# Tuning a minibinder against a bacterial glyoxalase

Target, a bacterial glyoxalase: MRRIHIALGVRSLADSIADYTQRLAAQPHVIVPDQYALWRTDTVNFSIRQIPAGEAPALRHLGWEDDAASAFSETRDCNGIVWEEFGPEQQLQEILGLWPDAQIKR

Starting binder: SLAEFFQFLDNQFKYLAKNGRSKRALKRAYKNHMRMLKRIEDELGEDDEELLRMIEELQRIFKKIFEKELKEHEERARRSGGSGSEDDDR

A model of the two together, with the target as the first chain:
């Protein structure tokens, strides 16, 4: 089973969570206040990270969440875009390592 | 557990309502959360009075917070000259 991973940098995390919750028709799986949010649907692993003031919103990277992946890896495509590969547990462990107080939907 | 999910929704809405920068985002957050609570309420039917009561209480709390924060956004718009474009959903 694979989900397309999409990672964005955004100016306002709270405003973006409201918008993307509506667009994805799903509540976030993870929220880290003022830092990060992640949605996991049947087909999509969608994350956002709040960027420093004054920076423009941007695509950070793409990738695949794959049950068969045992660790993070990444490659770069012909347009310079990073593609990550990771398992769902590796992603969660990385999030909790960065933000131990992440709010996780059970 | 559903109780843990209700706590997640409560924490989430309170964060979004207080930290959103636009009136549009506040309205979206409110609609999203109220829709989710209504969906759960419909799925439960009349089977669990305690959980139904928790849903109703969360709906009241979210409405109160929404109305307070909406008023504050409207006050900010008046202070900034009152002629600006609104992030208003109809």
């Amino acid at each position: 089973m694979r989900r397309i991973h999409i990672a964005l940098g955004v100016r306002s995390l709270a405003d973006s969570i409201a918008d993307y919750t509506q667009r994805l028709a799903a509540q976030p799986h993870v929220i880290v206040p003022d830092q990060y949010a992640l949605w996991r649907t049947d087909t999509v692993n969608f994350s956002i990270r709040q960027i420093p003031a004054g920076e423009a919103p941007a695509l950070r990277h793409l990738g695949w969440e794959d049950d068969a992946a045992s660790a993070f890896s990444e490659t770069r495509d012909c347009n310079g875009i990073v593609w990550e590969e990771f398992g769902p547990e590796q992603q969660l462990q990385e999030i909790l390592g960065l933000w131990p107080d992440a709010q996780i939907k059970r | 557990s559903l109780a843990e999910f209700f706590q997640f929704l409560d924490n989430q809405f309170k964060y979004l309502a207080k930290n959103g920068r636009s009136k549009r985002a506040l309205k979206r957050a409110y609609k999203n959360h109220m829709r989710m609570l209504k969906r759960i309420e419909d799925e439960l039917g009349e089977d669990d009075e305690e959980l139904l009561r928790m849903i109703e209480e969360l709906q009241r709390i979210f409405k109160k917070i929404f109305e307070k924060e909406l008023k504050e956004h409207e006050e900010r718009a008046r202070r900034s000259g009152g002629s600006g474009s609104e992030d208003d959903d109809r």

The structures here are computed rather than measured, so read every effect on binding as a prediction.

## Trial 1: Gln12Phe

Gln12, in the binder's first helix, hydrogen-bonds to target Gln27 and rests against target Pro28 and Ile31. Is the Gln12Phe variant predicted to bind more strongly?

Result: No, it is predicted to bind more weakly. With no reliable bound structure, its contacts are unknown, but phenylalanine's inability to make that hydrogen bond may matter.

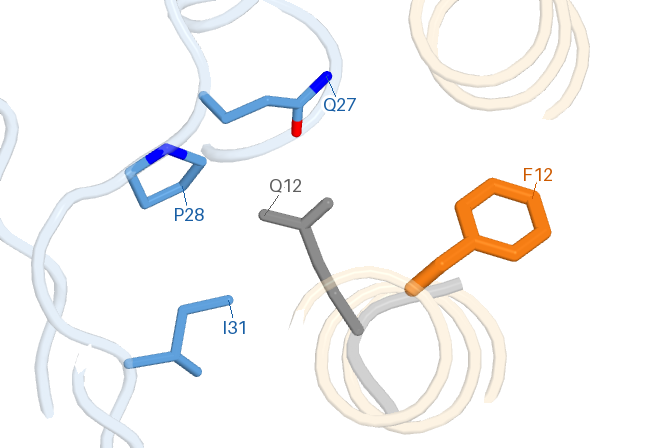
Gln12Phe overlaid on the earlier pose, with the old side chain gray, the new one orange, and target Gln27, Pro28 and Ile31 blue. In every panel, a dashed line is a polar contact in that particular model; only those that persist from model to model count as bonds in the text.

## Trial 2: Asn19Arg and Arg28Asn

Binder Asn19, in the first helix, grazes target Ala14 and Asp34. Arg28, in the second, lies against target Ala18, forms a salt bridge with Asp19 and hydrogen-bonds to Gln22. Are Asn19Arg and Arg28Asn expected to make the binder stickier?

Result: No, it is expected to be less sticky. The variant cannot be placed reliably. Losing the salt bridge might hurt, but either mutation could be responsible.

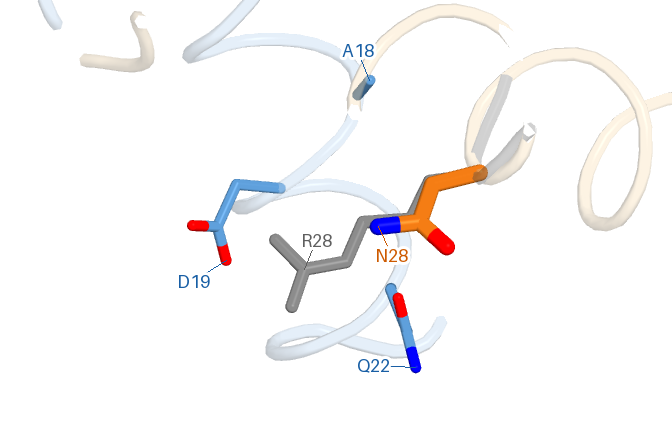
Arg28Asn overlaid on the earlier pose, with target Ala18, Asp19 and Gln22.

## Trial 3: Ala29Gln

Ala29, in the binder's second helix, only brushes target Ala18. Is predicted binding diminished in the Ala29Gln variant?

Result: Yes, predicted binding is diminished. No dependable pose emerges, so it is only a guess that glutamine lacks room here.

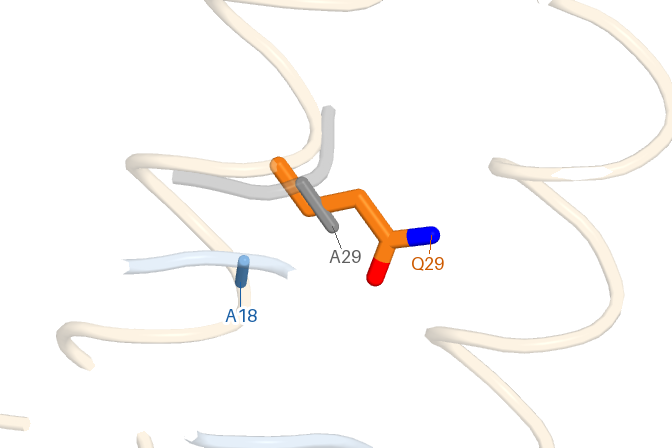
Ala29Gln overlaid on the earlier pose, with target Ala18.

## Trial 4: Arg21Lys

Arg21, in the loop between the binder's helices, leans on target Ser12 while its backbone hydrogen-bonds to target Asp15. If the design acquires Arg21Lys, which way does computed binding move?

Result: Computed binding moves downward, and the bound arrangement is uncertain. Lysine keeps the positive charge, which suggests that arginine's reach or flat guanidinium group matters too.

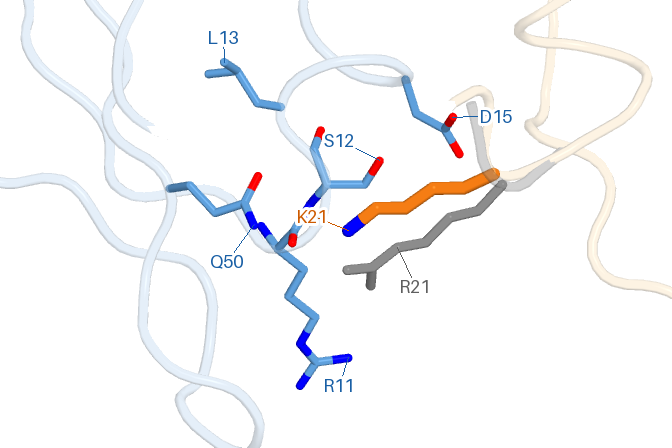
Arg21Lys overlaid on the earlier pose, with target Arg11, Ser12, Leu13 and Asp15.

## Trial 5: Ser22Leu

In the same binder loop, Ser22 makes a backbone hydrogen bond to target Asp15. Is the Ser22Leu variant predicted to bind more strongly?

Result: No, the prediction is weaker binding, without a trustworthy pose. A greasy leucine may be a poor neighbor for the target's aspartate. The starting binder remains the working design.

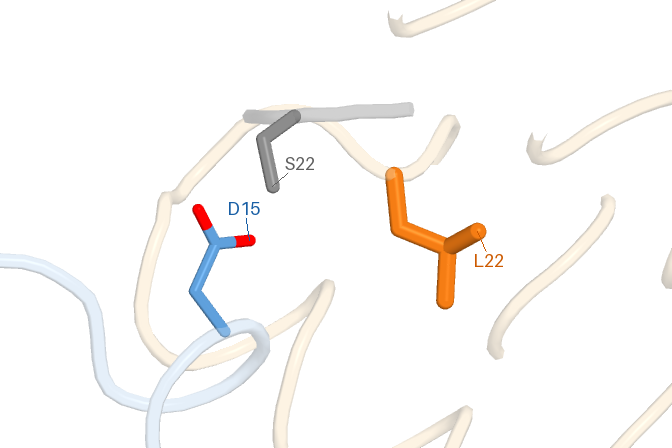
Ser22Leu overlaid on the earlier pose, with target Asp15.

## Trial 6: Phe5Tyr, Arg28Leu and Met36Glu

Phe5, in the binder's first helix, rests on target Lys105. In the second, Arg28 meets target Ala18, Asp19 and Gln22, while binder Met36 skims target Gln27. Are Phe5Tyr, Arg28Leu and Met36Glu expected to make the binder stickier?

Result: Yes, it is expected to be far stickier, and this becomes the working design. Binder Tyr5 stays on target Lys105, Leu28 covers target Ala18 and Gln22, and Glu36 settles against target Gln27. Better packing may explain the gain, though no single mutation can be credited. The salt bridge to target Asp19 is dispensable in this combination.

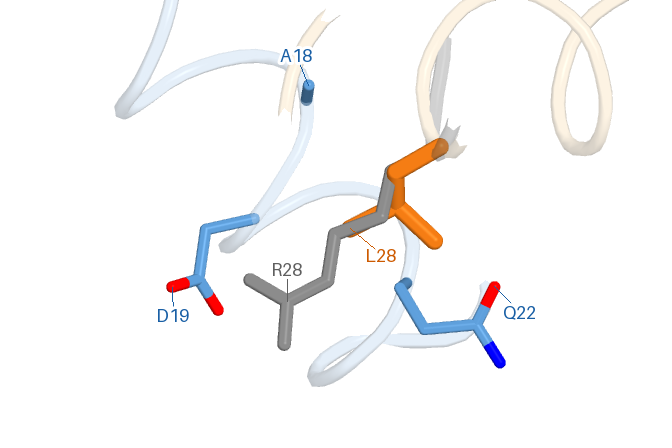
Arg28Leu with target Ala18, Asp19 and Gln22.

## Trial 7: Arg21Tyr and Ala29Leu

Binder Arg21 engages target Ser12 and Asp15, and binder Ala29 just reaches target Ala18. Is modeled binding diminished by Arg21Tyr with Ala29Leu?

Result: Yes, modeled binding is greatly diminished. Binder Tyr21 lies against target Asp15 but loses the backbone hydrogen bond and the contact with target Ser12, while Leu29 gains nothing. The binder's first helix also loses contacts with target Leu13, Pro28 and Ile31, suggesting that the disturbance spreads.

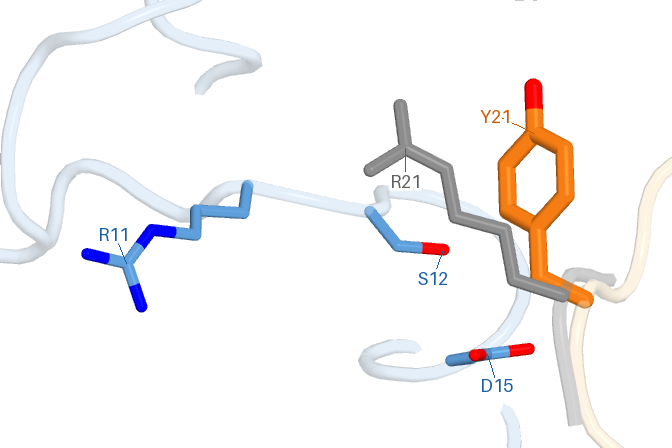
Arg21Tyr with target Arg11, Ser12 and Asp15.

## Trial 8: Tyr15Ile

Tyr15, in the binder's first helix, nestles among target Leu13, Ala14, Pro33 and Asp34, hydrogen-bonding to both the backbone and side chain of Asp34. If the working design acquires Tyr15Ile, where does predicted binding go?

Result: Predicted binding falls steeply, and no reliable complex emerges. Isoleucine is hydrophobic, but its short, branched side chain probably cannot cover the surface that a ring does.

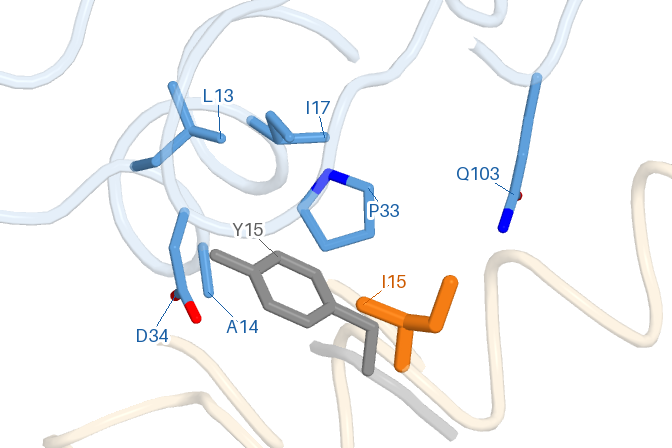
Tyr15Ile with target Leu13, Ala14, Pro33 and Asp34.

## Trial 9: Gly20Ala

Gly20, in the binder's loop, makes only glancing contact with target Ala14 and Asp15. Is the Gly20Ala variant predicted to bind more strongly?

Result: Yes, it is predicted to bind more strongly, and the mutation is kept. Alanine itself still hardly meets the target, but binder Arg21 now presses against target Asp15, and binder Ser22 gains a hydrogen bond to it. Being less flexible than glycine, alanine may steady the loop and so position its neighbors.

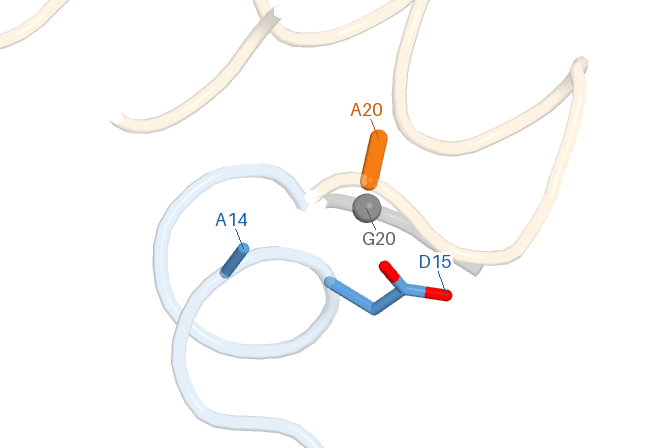
Gly20Ala with target Ala14 and Asp15.

## Trial 10: Tyr15Thr and Asn19Asp

Binder Tyr15 spans target Leu13, Ala14, Pro33 and Asp34, while binder Asn19 skirts target Ala14, Asp15 and Asp34. Are Tyr15Thr and Asn19Asp expected to make the binder stickier?

Result: No, it is expected to be far less sticky. Binder Thr15 reaches only target Pro33, the new aspartate sits near target Asp34, and binder Ser22 loses its hydrogen bond to target Asp15. Lost packing and repulsion between negative charges could both contribute.

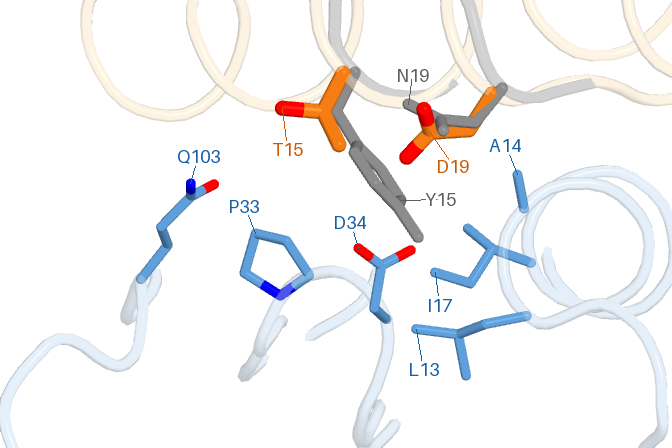
Tyr15Thr and Asn19Asp with target Leu13, Ala14, Pro33 and Asp34.

## Trial 11: Tyr15Trp

Binder Tyr15 offers the same target patch a ring, plus a hydroxyl that bonds to target Asp34. Is computed binding diminished in the Tyr15Trp variant?

Result: No, computed binding is about the same, and the working design keeps tyrosine. Tryptophan covers target Leu13, Ala14, Pro33 and Asp34 without the hydrogen bonds. Packing also lapses between binder Gln12 and target Pro28, and between binder Arg21 and target Asp15. A tie despite these losses suggests that broad aromatic coverage is the main need here.

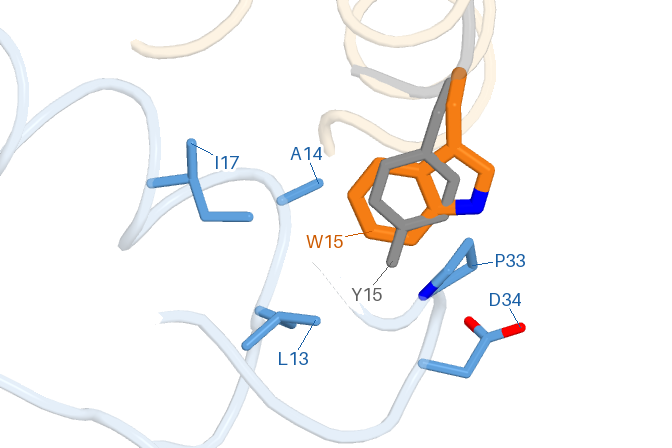
Tyr15Trp with target Leu13, Ala14, Pro33 and Asp34.

## Trial 12: Gln12Tyr and Ser22Arg

In the working design, Gln12 rests on target Pro28 and Ile31, and binder Ser22 hydrogen-bonds to target Asp15. With Gln12Tyr and Ser22Arg added, which way does predicted binding move?

Result: Predicted binding moves upward, and both mutations are carried forward. Binder Tyr12 keeps those contacts, adds target Ile17 and hydrogen-bonds to target Gln27. Binder Arg22 bonds to target Asp15 through its backbone. Meanwhile, binder Leu9 and Arg21 lose their packing against target Gln27 and Asp15, respectively. Tyrosine's hydroxyl may supply what phenylalanine lacks in trial 1, and arginine may suit the acidic surface, but neither effect is isolated.

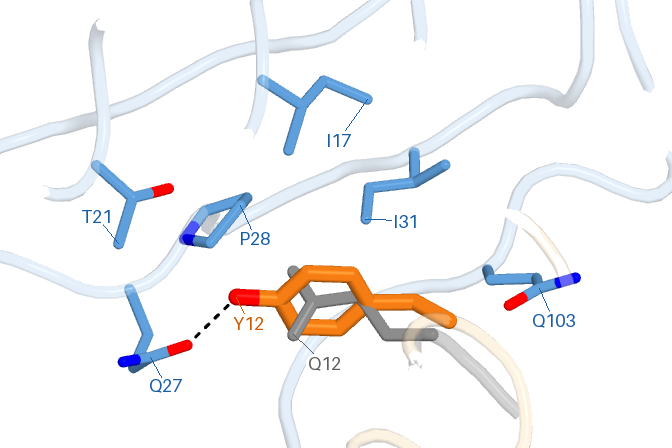
Gln12Tyr with target Ile17, Gln27, Pro28 and Ile31.

## Trial 13: Asn11His and Glu36Arg

Asn11, in the binder's first helix, grazes target Gln103, and binder Glu36 lies against target Gln27. Is a variant with Asn11His and Glu36Arg predicted to bind more strongly?

Result: No, it is predicted to bind far more weakly. The binder adopts a different pose, with His11 brushing target Gln93 and Arg36 forming a salt bridge to target Asp101. The charge reversal may disfavor the earlier arrangement, although histidine could share the blame.

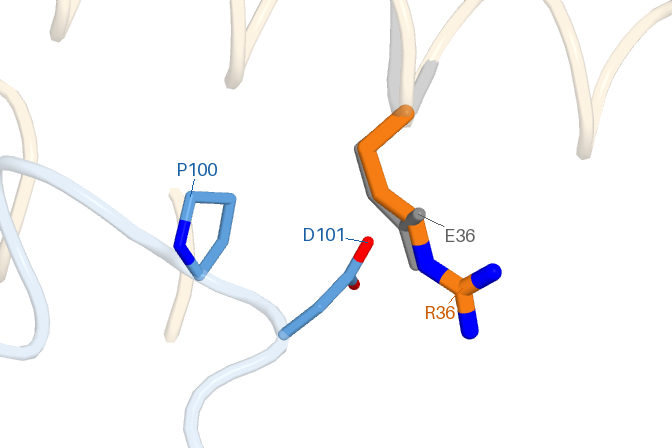
Glu36Arg with target Pro100 and Asp101, the old binder overlaid on the new pose.

## Trial 14: Tyr15Gln and Arg21Val

Binder Tyr15 covers the target patch around Pro33 and Asp34, and binder Arg21 meets target Ser12 and Asp15. Are Tyr15Gln and Arg21Val expected to make the binder stickier?

Result: No, it is expected to be much less sticky. Binder Gln15 retains only target Pro33. The valine keeps the backbone bond to target Asp15 and leans on that residue, but leaves target Ser12. Losing the ring is a plausible cause, perhaps compounded by losing arginine.

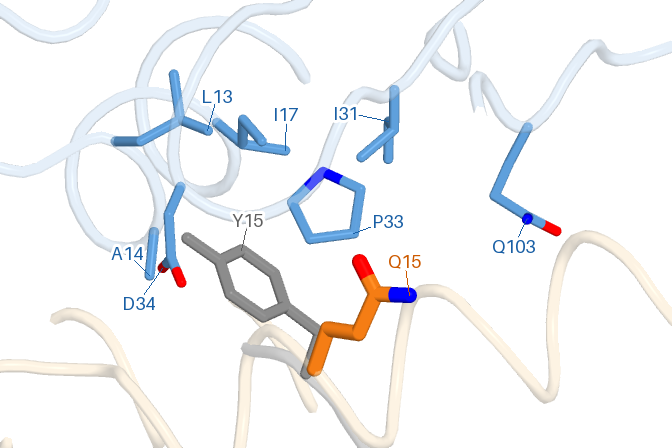
Tyr15Gln with target Leu13, Ala14, Pro33 and Asp34.

## Trial 15: Tyr12Arg and Arg21Leu

Binder Tyr12 lies across target Ile17, Pro28 and Ile31 and bonds to Gln27, while binder Arg21 contacts target Ser12 and Asp15. Is modeled binding diminished by Tyr12Arg with Arg21Leu?

Result: Yes, modeled binding is sharply diminished, leaving no dependable structure to inspect. A charged arginine probably suits that largely nonpolar patch poorly, and the loop mutation may add to the cost.

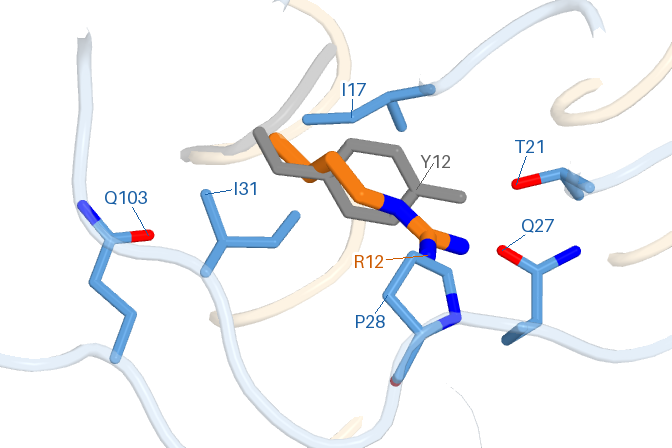
Tyr12Arg overlaid on the earlier pose, with target Ile17, Gln27, Pro28 and Ile31.

## Trial 16: Leu16Val and Asn32Ala

Leu16, in the binder's first helix, touches target Ala14 and Ile17. Asn32, in the second, rests on target Thr21 and hydrogen-bonds to the backbone of target Ala18. If the working design acquires Leu16Val and Asn32Ala, where does computed binding go?

Result: Computed binding goes down. Binder Val16 keeps only target Ile17, and binder Ala32 loses the hydrogen bond, merely skimming target Thr21 and Gln27. Binder Asn11, Tyr12 and Tyr15 gain contacts with target Gln103, Thr21 and Ile17, respectively, but these apparently cannot offset the shortened side chains.

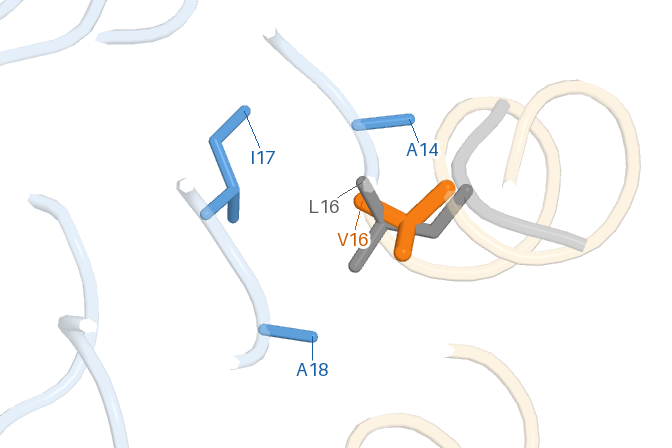
Leu16Val with target Ala14, Ile17 and Ala18.

## Trial 17: Tyr15Lys

Binder Tyr15 sits against target Leu13, Ala14 and Pro33 and hydrogen-bonds to the target's acidic Asp34. Is the Tyr15Lys variant predicted to bind more strongly?

Result: No, the prediction is far weaker binding. The binder shifts to another pose, where lysine just reaches target Gln93 and makes no salt bridge to target Asp34. A complementary charge seems to be no substitute for the ring.

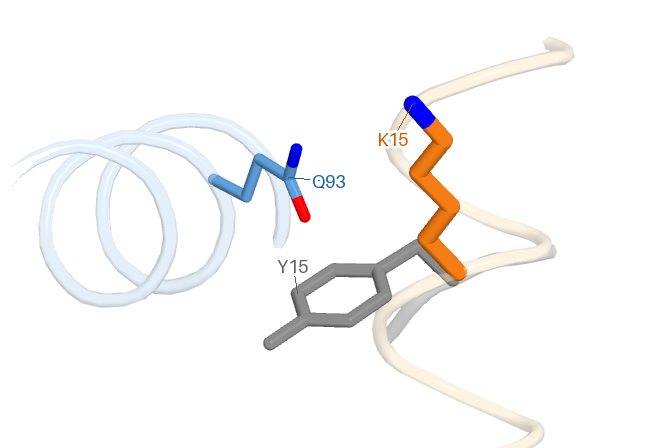
Tyr15Lys with target Gln93, the old binder overlaid on the new pose.

## Trial 18: Tyr15Trp, Asn19Ser and Ala20Arg

Binder Tyr15 occupies its usual patch, bonded to target Asp34. Binder Asn19 and Ala20 lightly touch target Ala14 and Asp15, with Asn19 also near target Asp34. Are Tyr15Trp, Asn19Ser and Ala20Arg expected to make the binder stickier?

Result: No, it is expected to be far less sticky. Tryptophan covers the patch and adds target Ile17, without the hydrogen bonds, while the new serine and arginine stay peripheral. Binder Tyr12 and Asn32 gain packing against target Gln27 and Gln22, respectively, but binder Arg22 loses its backbone bond to target Asp15. Since Tyr15Trp alone is neutral in an earlier design, the other mutations may be unsettling the loop.

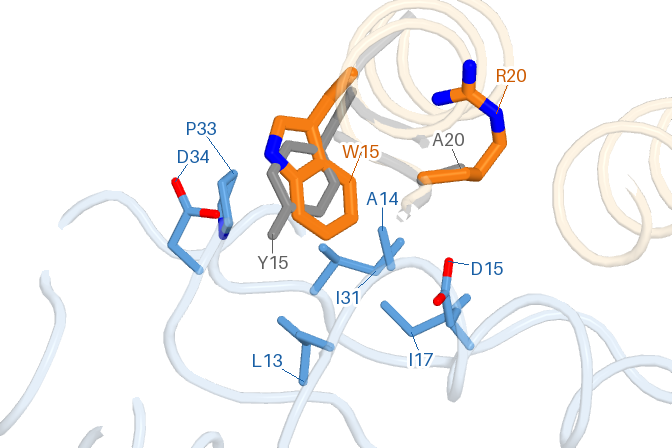
Tyr15Trp and Ala20Arg with target Leu13, Ala14, Asp15, Ile17, Pro33 and Asp34.

## What this target wants from a binder

The best design comes from trial 12: SLAEYFQFLDNYFKYLAKNARRKRALKLAYKNHMRELKRIEDELGEDDEELLRMIEELQRIFKKIFEKELKEHEERARRSGGSGSEDDDR

It carries Phe5Tyr, Gln12Tyr, Gly20Ala, Ser22Arg, Arg28Leu and Met36Glu. It is predicted to bind far better than the starting binder, and its interface is modeled with confidence.

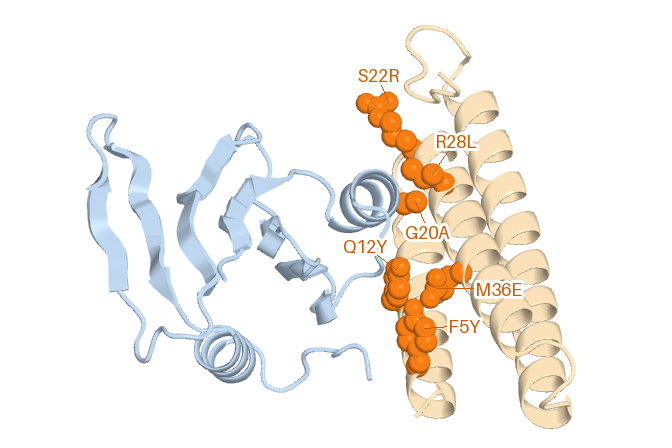
The whole final complex, target pale blue and binder pale orange, with side chains that differ from the start as orange spheres.

The predictions favor an aromatic face on the binder's first helix. Position 15 needs a broad ring, tyrosine or tryptophan, over target Leu13, Ala14, Pro33 and Asp34. Binder position 12 suits tyrosine, which covers target Ile17, Pro28 and Ile31 while bonding to Gln27. Binder Tyr5 and Leu16 extend this face, as does Phe8, which is never varied but spans target Pro28, Ile31 and Gln103 through Lys105.

In the binder's loop, they favor alanine at 20 and arginine at 21, with the backbones of Arg21 and Arg22 bonded to target Asp15. On the binder's second helix, the favored combination places Leu28 against target Ala18 and Gln22, keeps position 29 small, bonds Asn32 to the target's backbone and sets Glu36 beside target Gln27.

The predictions argue against nonaromatic residues at binder position 15, phenylalanine at 12, leucine at 22, added bulk at 29 and even a conservative replacement of Arg21. More tentatively, because these mutations appear only in combinations, they disfavor aspartate at 19, arginine at 12, 20 or 36, and shorter side chains at 16 and 32.